Designing a Minibinder Against a Septum Formation Family Protein

The target was a septum formation family protein from Nonomuraea, possibly a single domain of it. The site considered here combined largely nonpolar strands with flanking helices and loops that carried charged side chains.

Target sequence: MIRPSVVAACLLDPLTACTSDSAPPSAAAPASVSASVLPSPTAVSELPAGAERYDVSELRPGDCIDPIPETYEVTVVPCAEPHMAEFATTYVLPDGPYPGADMRRLAENGCLPRMRIKDGKRDAVALLGIGPTAAGWPLNRTMYCLAISVDGEKTTGRVVK

Starting binder, 89 residues: MEFEFEYVLVLRRKKDEEDEEEEEEDEEIEALLKRLAEELGAEFDREEDDDYIYYTLTFDDFSGLLKFLKALKKNGFFARYSSFMIFDE

Co-folded model of the target and the binder:
Amino acid sequence: MIRPSVVAACLLDPLTACTSDSAPPSAAAPASVSASVLPSPTAVSELPAGAERYDVSELRPGDCIDPIPETYEVTVVPCAEPHMAEFATTYVLPDGPYPGADMRRLAENGCLPRMRIKDGKRDAVALLGIGPTAAGWPLNRTMYCLAISVDGEKTTGRVVK
Amino acid sequence: MEFEFEYVLVLRRKKDEEDEEEEEEDEEIEALLKRLAEELGAEFDREEDDDYIYYTLTFDDFSGLLKFLKALKKNGFFARYSSFMIFDE
């Protein structure tokens, strides 16, 4: 007798209880911007309507990202538009030596319990972590936890609470 | 010299019991994974402990990982995974 669907998966046993409700206020006081008359950067002509470029450190939970990042600068798009990923949260990696080969395990153990995914959507998402470089370690110990569709397709709408 | 951009997929399969016929199913699944990895240019590694068999696939870019997942689904398999990336500075 042959089992019809055998799926091997990464261990996903998220303890659903978040033990720390730390939402440090991002108290960025936006400077009131008096627009100077400046030539536009050339990169603006290639962005889709409603898309903006941000460093990963500027992301807020629920920001939708397309395409999949290739640098630490990402493109945020409206969540109603097709997108590859959604930013969920950050995780500060443990103090100590640069993780190296342990990076994936630490990302899984840190990100998965902290990601606030809407009820009924957890089985549809997988983790994509964006981690710090060895060169920036230990001053930068931040893992950025993104949700992507488990089947790798673009989606619309939100999955992050 | 190539950059160390790696997109890693780890598939884990629980070993149920000592079943000789289950061993044939394991070989069929493993052969499928190896064939797909070869077609997509991914590195394939197999490790085993008392409870689980682990298949680690390493891709040069995210597109290869996505194609592999689509190929698994096309063959009637669904995978759960986690991934990460670190960019050059």
């Amino acid at each position: 007798m042959i089992r019809p669907s055998v799926v091997a998966a990464c261990l996903l046993d998220p303890l659903t209880a978040c033990t720390s409700d730390s939402a440090p206020p991002s108290a960025a006081a936006p400077a009131s911007v008096s627009a100077s008359v400046l030539p536009s950067p050339t990169a603006v002509s290639e962005l889709p309507a409603g898309a903006e470029r941000y460093d990963v450190s500027e992301l807020r939970p629920g920001d939708c990202i397309d395409p999949i990042p290739e640098t630490y600068e990402v493109t945020v798009v409206p969540c109603a538009e097709p997108h590859m990923a959604e930013f969920a949260t950050t995780y500060v990696l443990p103090d100590g030596p640069y993780p190296g080969a342990d990076m994936r395990r630490l990302a899984e153990n840190g990100c998965l319990p902290r990601m606030r995914i809407k009820d009924g959507k957890r089985d549809a998402v997988a983790l994509l972590g964006i981690g710090p470089t060895a060169a920036g370690w230990p001053l930068n110990r931040t893992m950025y936890c993104l949700a992507i569709s488990v089947d790798g397709e673009k989606t619309t709408g939100r999955v992050v609470k | 010299m190539e950059f160390e951009f790696e997109y890693v997929l780890v598939l884990r399969r629980k070993k149920d019991e000592e079943d000789e016929e289950e061993e044939e199913e394991d070989e069929e699944i493993e052969a499928l994974l190896k064939r797909l990895a070869e077609e997509l240019g991914a590195e394939f590694d197999r490790e085993e402990d008392d409870d689980y068999i682990y298949y680690t696939l390493t891709f040069d870019d995210f597109s290869g990982l996505l194609k592999f997942l689509k190929a698994l689904k096309k063959n009637g398999f669904f995978a759960r995974y986690s991934s990460f990336m670190i960019f050059d500075e």

All structures and binding effects described here were inferred by computation, not observed in experiments. Each candidate was made by mutating the best design so far, the incumbent, and was compared with it. Mutated positions always belong to the binder.

The first candidate changed S to M at position 82 and F to H at position 84, both in the binder's fourth strand. The starting design had no reliable docked position, so neither original residue had known partners. Predicted binding was reduced, and the pair was dropped. The candidate did not dock convincingly either, leaving no contacts to explain the decline.

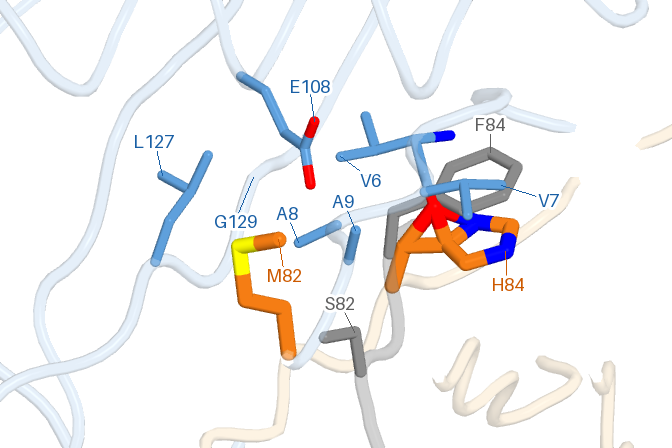
S to M at position 82 and F to H at position 84 near target E108, L127 and G129, with old side chains gray, new ones orange and target residues blue. These views use one predicted model apiece and draw its polar contacts as dashes; some don't hold up in repeat predictions, and the text doesn't count them.

The next candidate combined L to I at position 66, in the second helix, with Y to L at position 81, in the fourth strand. Again the old residues had no assignable contacts. Predicted affinity was essentially unchanged. The placement remained uncertain, and the starting design stayed the incumbent.

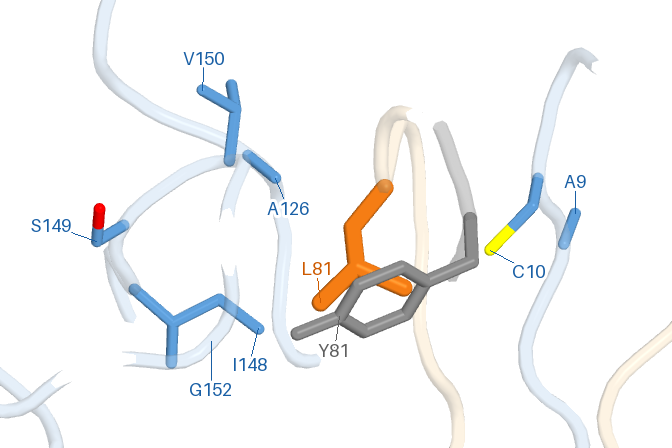
Y to L at position 81, with the old binder overlaid on the new pose, near target A126, I148 and V150.

Two fourth-strand residues, also without known partners, were then replaced: Y to I at position 81 and I to S at position 86. This candidate was inferior by the score and was discarded. With no dependable model of the complex, the cause could not be traced.

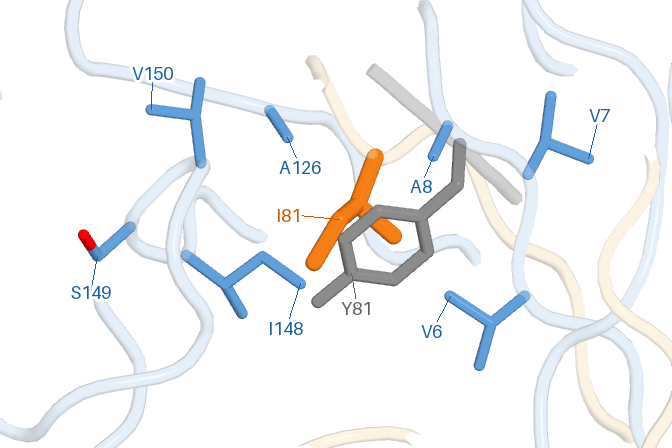
Y to I at position 81, with the old binder overlaid on the new pose, near target A126, S149 and V150.

In the same unplaced strand, another candidate changed M to L at position 85 and I to F at position 86. The modelled interaction got stronger, and this became the incumbent. A credible complex now appeared. Binder L85 rested against target L128 and I130 and formed backbone hydrogen bonds with G129 and G131, while binder F86 lay against target M103 and G131. The two chains thus paired as in a β-sheet. Neighboring side chains in a strand point to opposite faces, so the mutations probably supplied nonpolar packing on both sides, although their separate contributions were unknown.

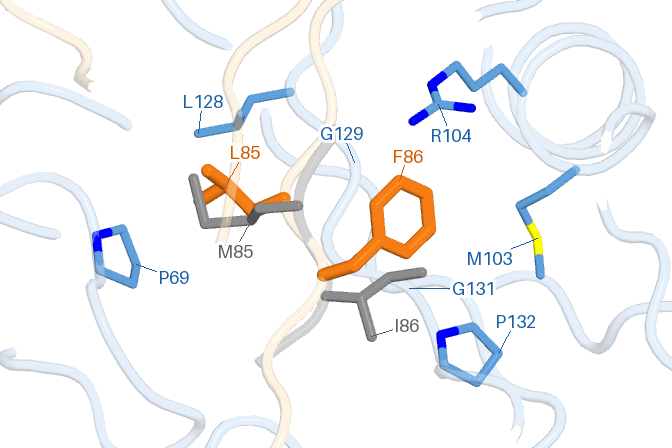
M to L at position 85 and I to F at position 86, with target M103, L128, G129 and G131.

The binder's first strand received E to D at position 6 and L to I at position 11. E6 had formed a salt bridge with target R104, whereas L11 had no consistent partner. The pair was predicted to be harmless but brought no gain, and it was not kept. The binder shifted, and neither new residue held a lasting contact, suggesting that this salt bridge was dispensable.

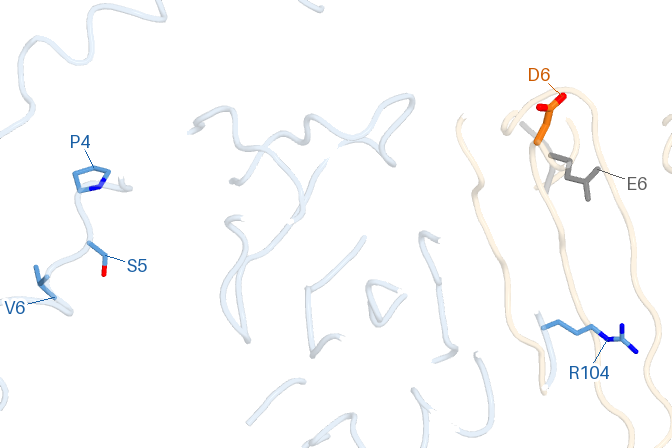
E to D at position 6, with target R104.

A further candidate carried S to Y at position 83 and F to D at position 87. Binder S83 had hydrogen-bonded to the backbone of target L127 and G129, and F87 had covered target P69, E70, T71, Y72 and I130. Predicted affinity decreased, so the incumbent stood. The model no longer placed the binder reliably. Tyrosine may have crowded the paired strands, or aspartate may have been ill suited to a partly nonpolar patch beside E70.

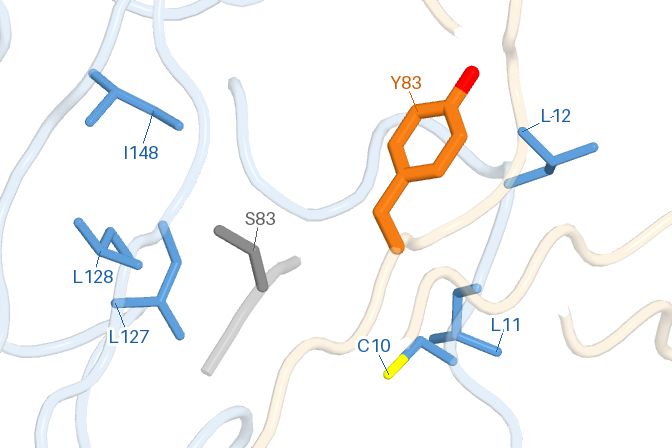
S to Y at position 83, overlaid on the earlier pose, near target L127, L128 and I148.

L to Y at position 85 was tested alone. The leucine had packed against target L128 and I130, with its backbone bonded to G129 and G131. The mutation was predicted to be harmful and was rejected. No trustworthy docking remained, probably because a large ring with a polar tip did not fit the space that leucine had occupied.

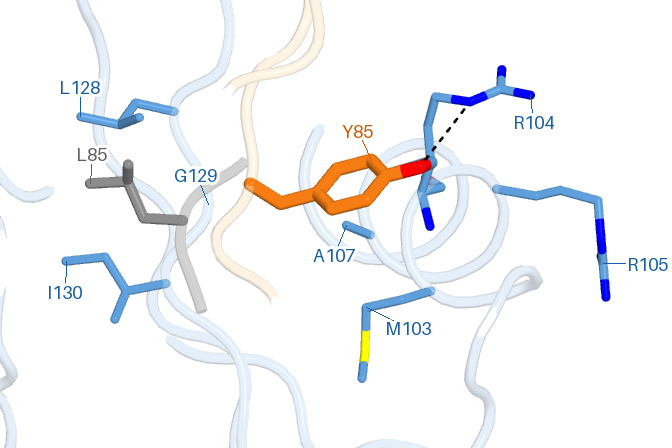
L to Y at position 85, with target L128, G129 and I130.

Another single mutation, F to M at position 87, replaced the ring that lay over target P69 through Y72 and I130. Predicted binding was greatly improved, and the candidate took over as incumbent. Binder M87 packed against target E70, T71 and Y72, and its backbone hydrogen-bonded to Y72 and G131. As the binder shifted, its Y7 bonded to the backbone of target P69, its D88 to that of T133, and its T56 met R104, though L85 left target L128. The flexible methionine plausibly kept nonpolar contact while letting the strand pairing extend.

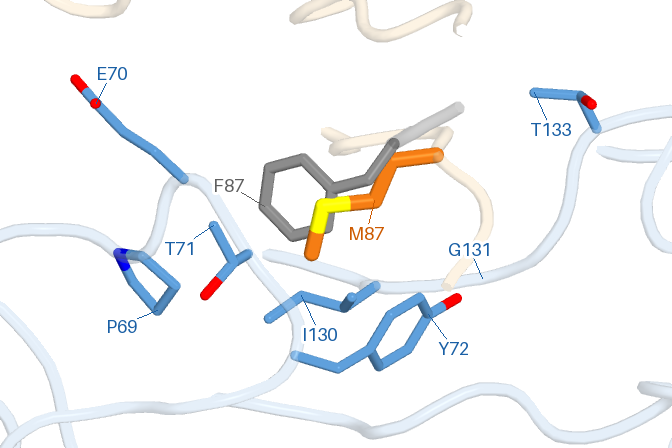
F to M at position 87, with target E70, T71, Y72 and G131.

Next came K to P at position 14, in the first strand, together with L to Y at position 85. K14 had no regular partner; L85 now touched target P69 and I130 and still paired with G129 and G131. The modelled interaction got much weaker, and both mutations were abandoned. P14 made no stable contact, and Y85 merely grazed target R122, its backbone bonds gone. The displaced binder found some new contacts but lost the salt bridge from its R12 to target E108. Tyrosine had already been unfavorable alone, although proline, which disrupts strands, may have added to the damage.

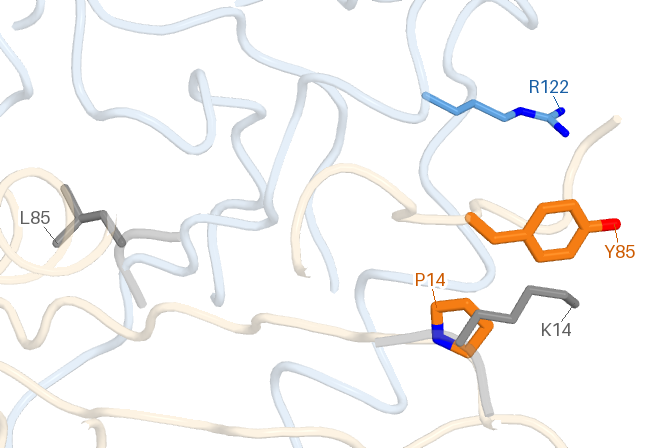
L to Y at position 85 and K to P at position 14, with the old binder overlaid on the new pose, and target R122.

The following candidate had K to R at position 70, in the second helix, and F to Y at position 84. Binder K70 had formed a salt bridge with target E153, and F84 had nestled among target R104, A107, L127 and G129. By the score it was far inferior, and it was set aside. R70 preserved the salt bridge, but Y84 retained only R104, and binder S83 lost its backbone bond to target G129 as the pose moved. The added hydroxyl was the likelier cause, since a snug nonpolar pocket accommodates one poorly, but it was not tested alone.

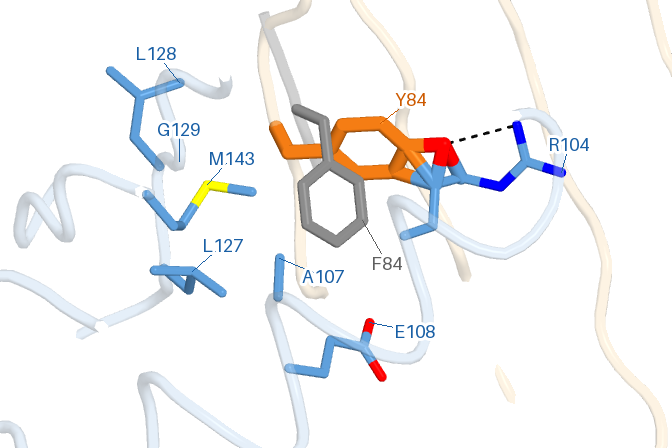
F to Y at position 84, with target R104, A107, L127 and G129.

E to D at position 25, in the first helix, was then paired with L to V at position 85. E25 had no persistent target contact, while L85 packed on target P69 and I130. Predicted binding was about the same, and the incumbent was retained. D25 remained unengaged. V85 gave up the side-chain packing but kept the backbone bonds to target G129 and G131; elsewhere, binder F86 gained target P132 and binder Y7 lost I68 and P69. Preserving strand pairing apparently mattered more at position 85 than filling all the available space.

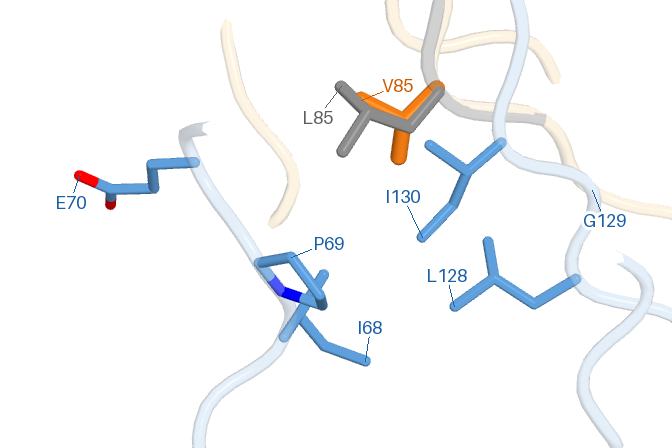
L to V at position 85, with target P69, G129 and I130.

Two tyrosines were changed together, Y to Q at position 54, in the third strand, and Y to I at position 81. Y54 had only brushed target R105, whereas Y81 had packed against target A126 and V150 and hydrogen-bonded to the V150 backbone. Predicted affinity decreased sharply, and the candidate was rejected. Its placement became uncertain. Isoleucine offers neither a broad ring nor a hydroxyl, which could explain the loss, though Q54 might also have unsettled the binder's own sheet.

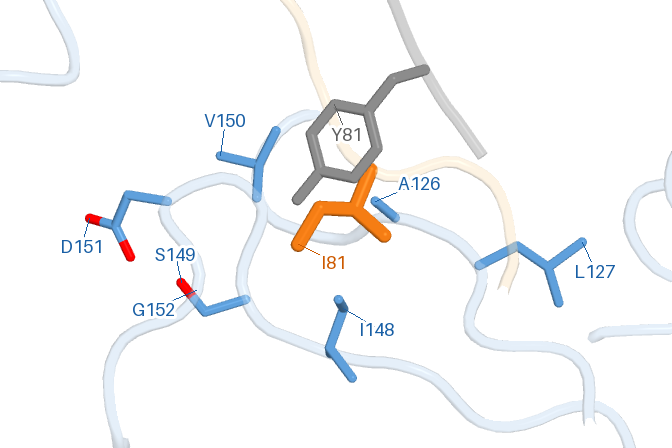
Y to I at position 81, overlaid on the earlier pose, near target A126 and V150.

A subsequent candidate introduced E to I at position 21, in the first helix, and D to F at position 88, in the terminal loop. E21 had no fixed partner, but D88 had hydrogen-bonded to target T133 and G136 and touched A135. The pair was predicted to be very harmful and was not adopted. No convincing complex emerged. Phenylalanine could not reproduce aspartate's side-chain hydrogen bonds, a plausible cause that could not be separated from the helix mutation.

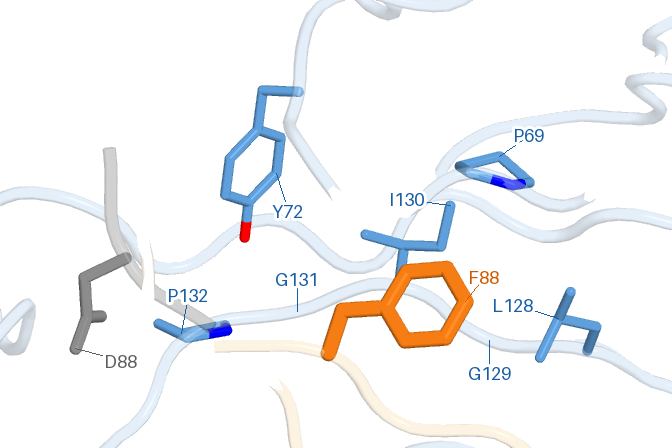
D to F at position 88, overlaid on the earlier pose, near target Y72, G131 and P132.

R to K at position 12 was combined with S to V at position 83. Binder R12 had formed a salt bridge with target E108, and S83 had hydrogen-bonded to the backbone of target L127 and G129. This candidate was superior by the score and became the incumbent. K12 kept the salt bridge, while V83 kept the backbone pairing and added packing against target L128 and I148. The binder shifted so that its F5 met target P69 and bonded to the E70 backbone, while its M87 left E70 and T71. Valine, which favors strands and suits a small nonpolar space, probably helped, but neither mutation was isolated.

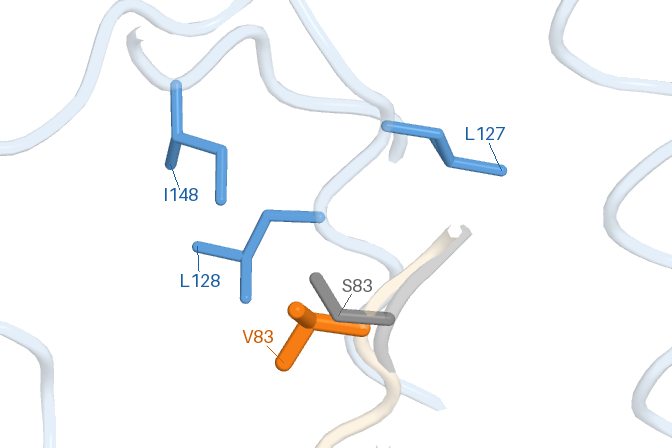
S to V at position 83, with target L127, L128 and I148.

Another candidate changed L to M at position 69, in the second helix, and E to R at position 89, the C terminus. L69 had no sustained contact, while E89 touched target T133 and hydrogen-bonded to the A134 backbone. The modelled interaction got weaker, so the incumbent remained. M69 reached target G152, and R89 turned to form a salt bridge with target D55 and contact Y72 and Y144. However, binder F5 lost target P69 and E70, and the new contacts apparently did not compensate.

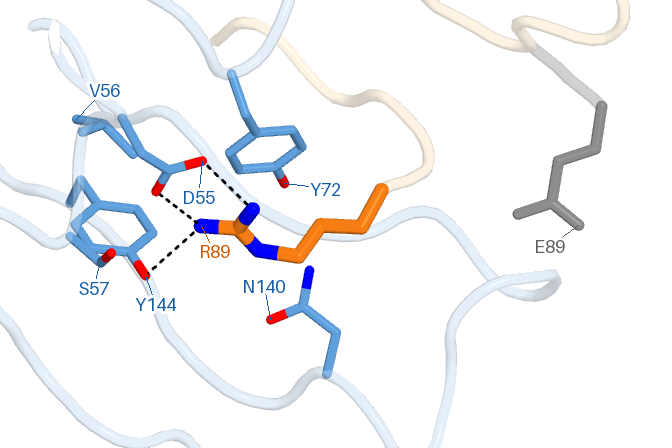
E to R at position 89, with the old binder overlaid on the new pose, near target D55, Y72 and Y144.

E to R at position 89 was also tried with E to P at position 17, a loop residue without a steady partner. E89 again started from its contacts with target T133 and A134. Predicted binding was reduced, and the pair was discarded. P17 stayed unengaged, R89 again reached target D55, Y72 and Y144, and binder F5 again lost P69 and E70. The repeated pattern implicated arginine, which seemed to gain its salt bridge at the expense of more useful contacts.

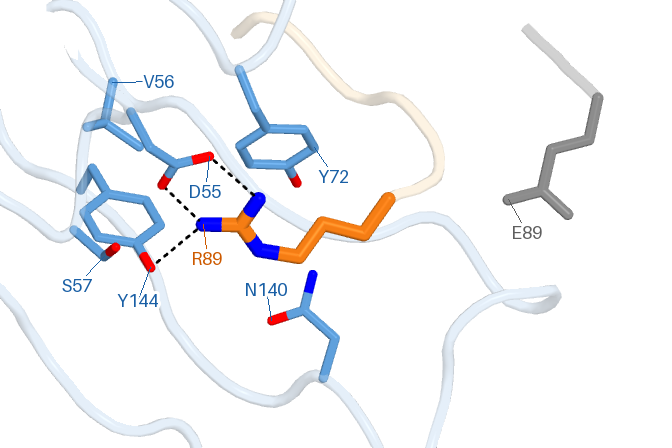
E to R at position 89, with the old binder overlaid on the new pose, beside target D55, Y72 and Y144.

The best design overall therefore carried R to K at position 12, S to V at position 83, M to L at position 85, I to F at position 86 and F to M at position 87. It had a confidently modelled interface, and its predicted binding was greatly improved over the start.

Final binder: MEFEFEYVLVLKRKKDEEDEEEEEEDEEIEALLKRLAEELGAEFDREEDDDYIYYTLTFDDFSGLLKFLKALKKNGFFARYSVFLFMDE

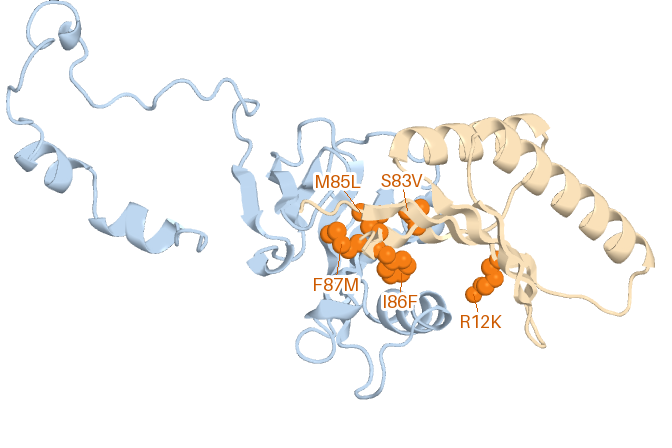
The final complex, with the target pale blue, the binder pale orange and side chains that differ from the start as orange spheres.

The predictions favored a binder strand that paired with target L127 through G131 and carried nonpolar side chains on both faces. On one face, they favored valine at position 83 against target L128 and I148, leucine at 85 against P69, L128 and I130, with valine tolerated, and flexible methionine at 87 beside Y72 and T133. On the other, phenylalanines at 84 and 86 lay against the target helix bearing M103, R104 and A107. Around this core, binder Y81 engaged target A126 and V150, binder F5 and Y7 covered the loop from I68 to Y72, and binder K12, E47 and K70 formed salt bridges with target E108, R104 and R105, and E153, respectively.

The clearest mutations to avoid were tyrosine at position 85 and arginine at 89. Paired mutations also argued, less directly, against tyrosine at 83, a more polar ring at 84, isoleucine at 81, aspartate at 87 and phenylalanine at 88. Above all, the predictions favored side chains that fitted without disturbing the backbone pairing.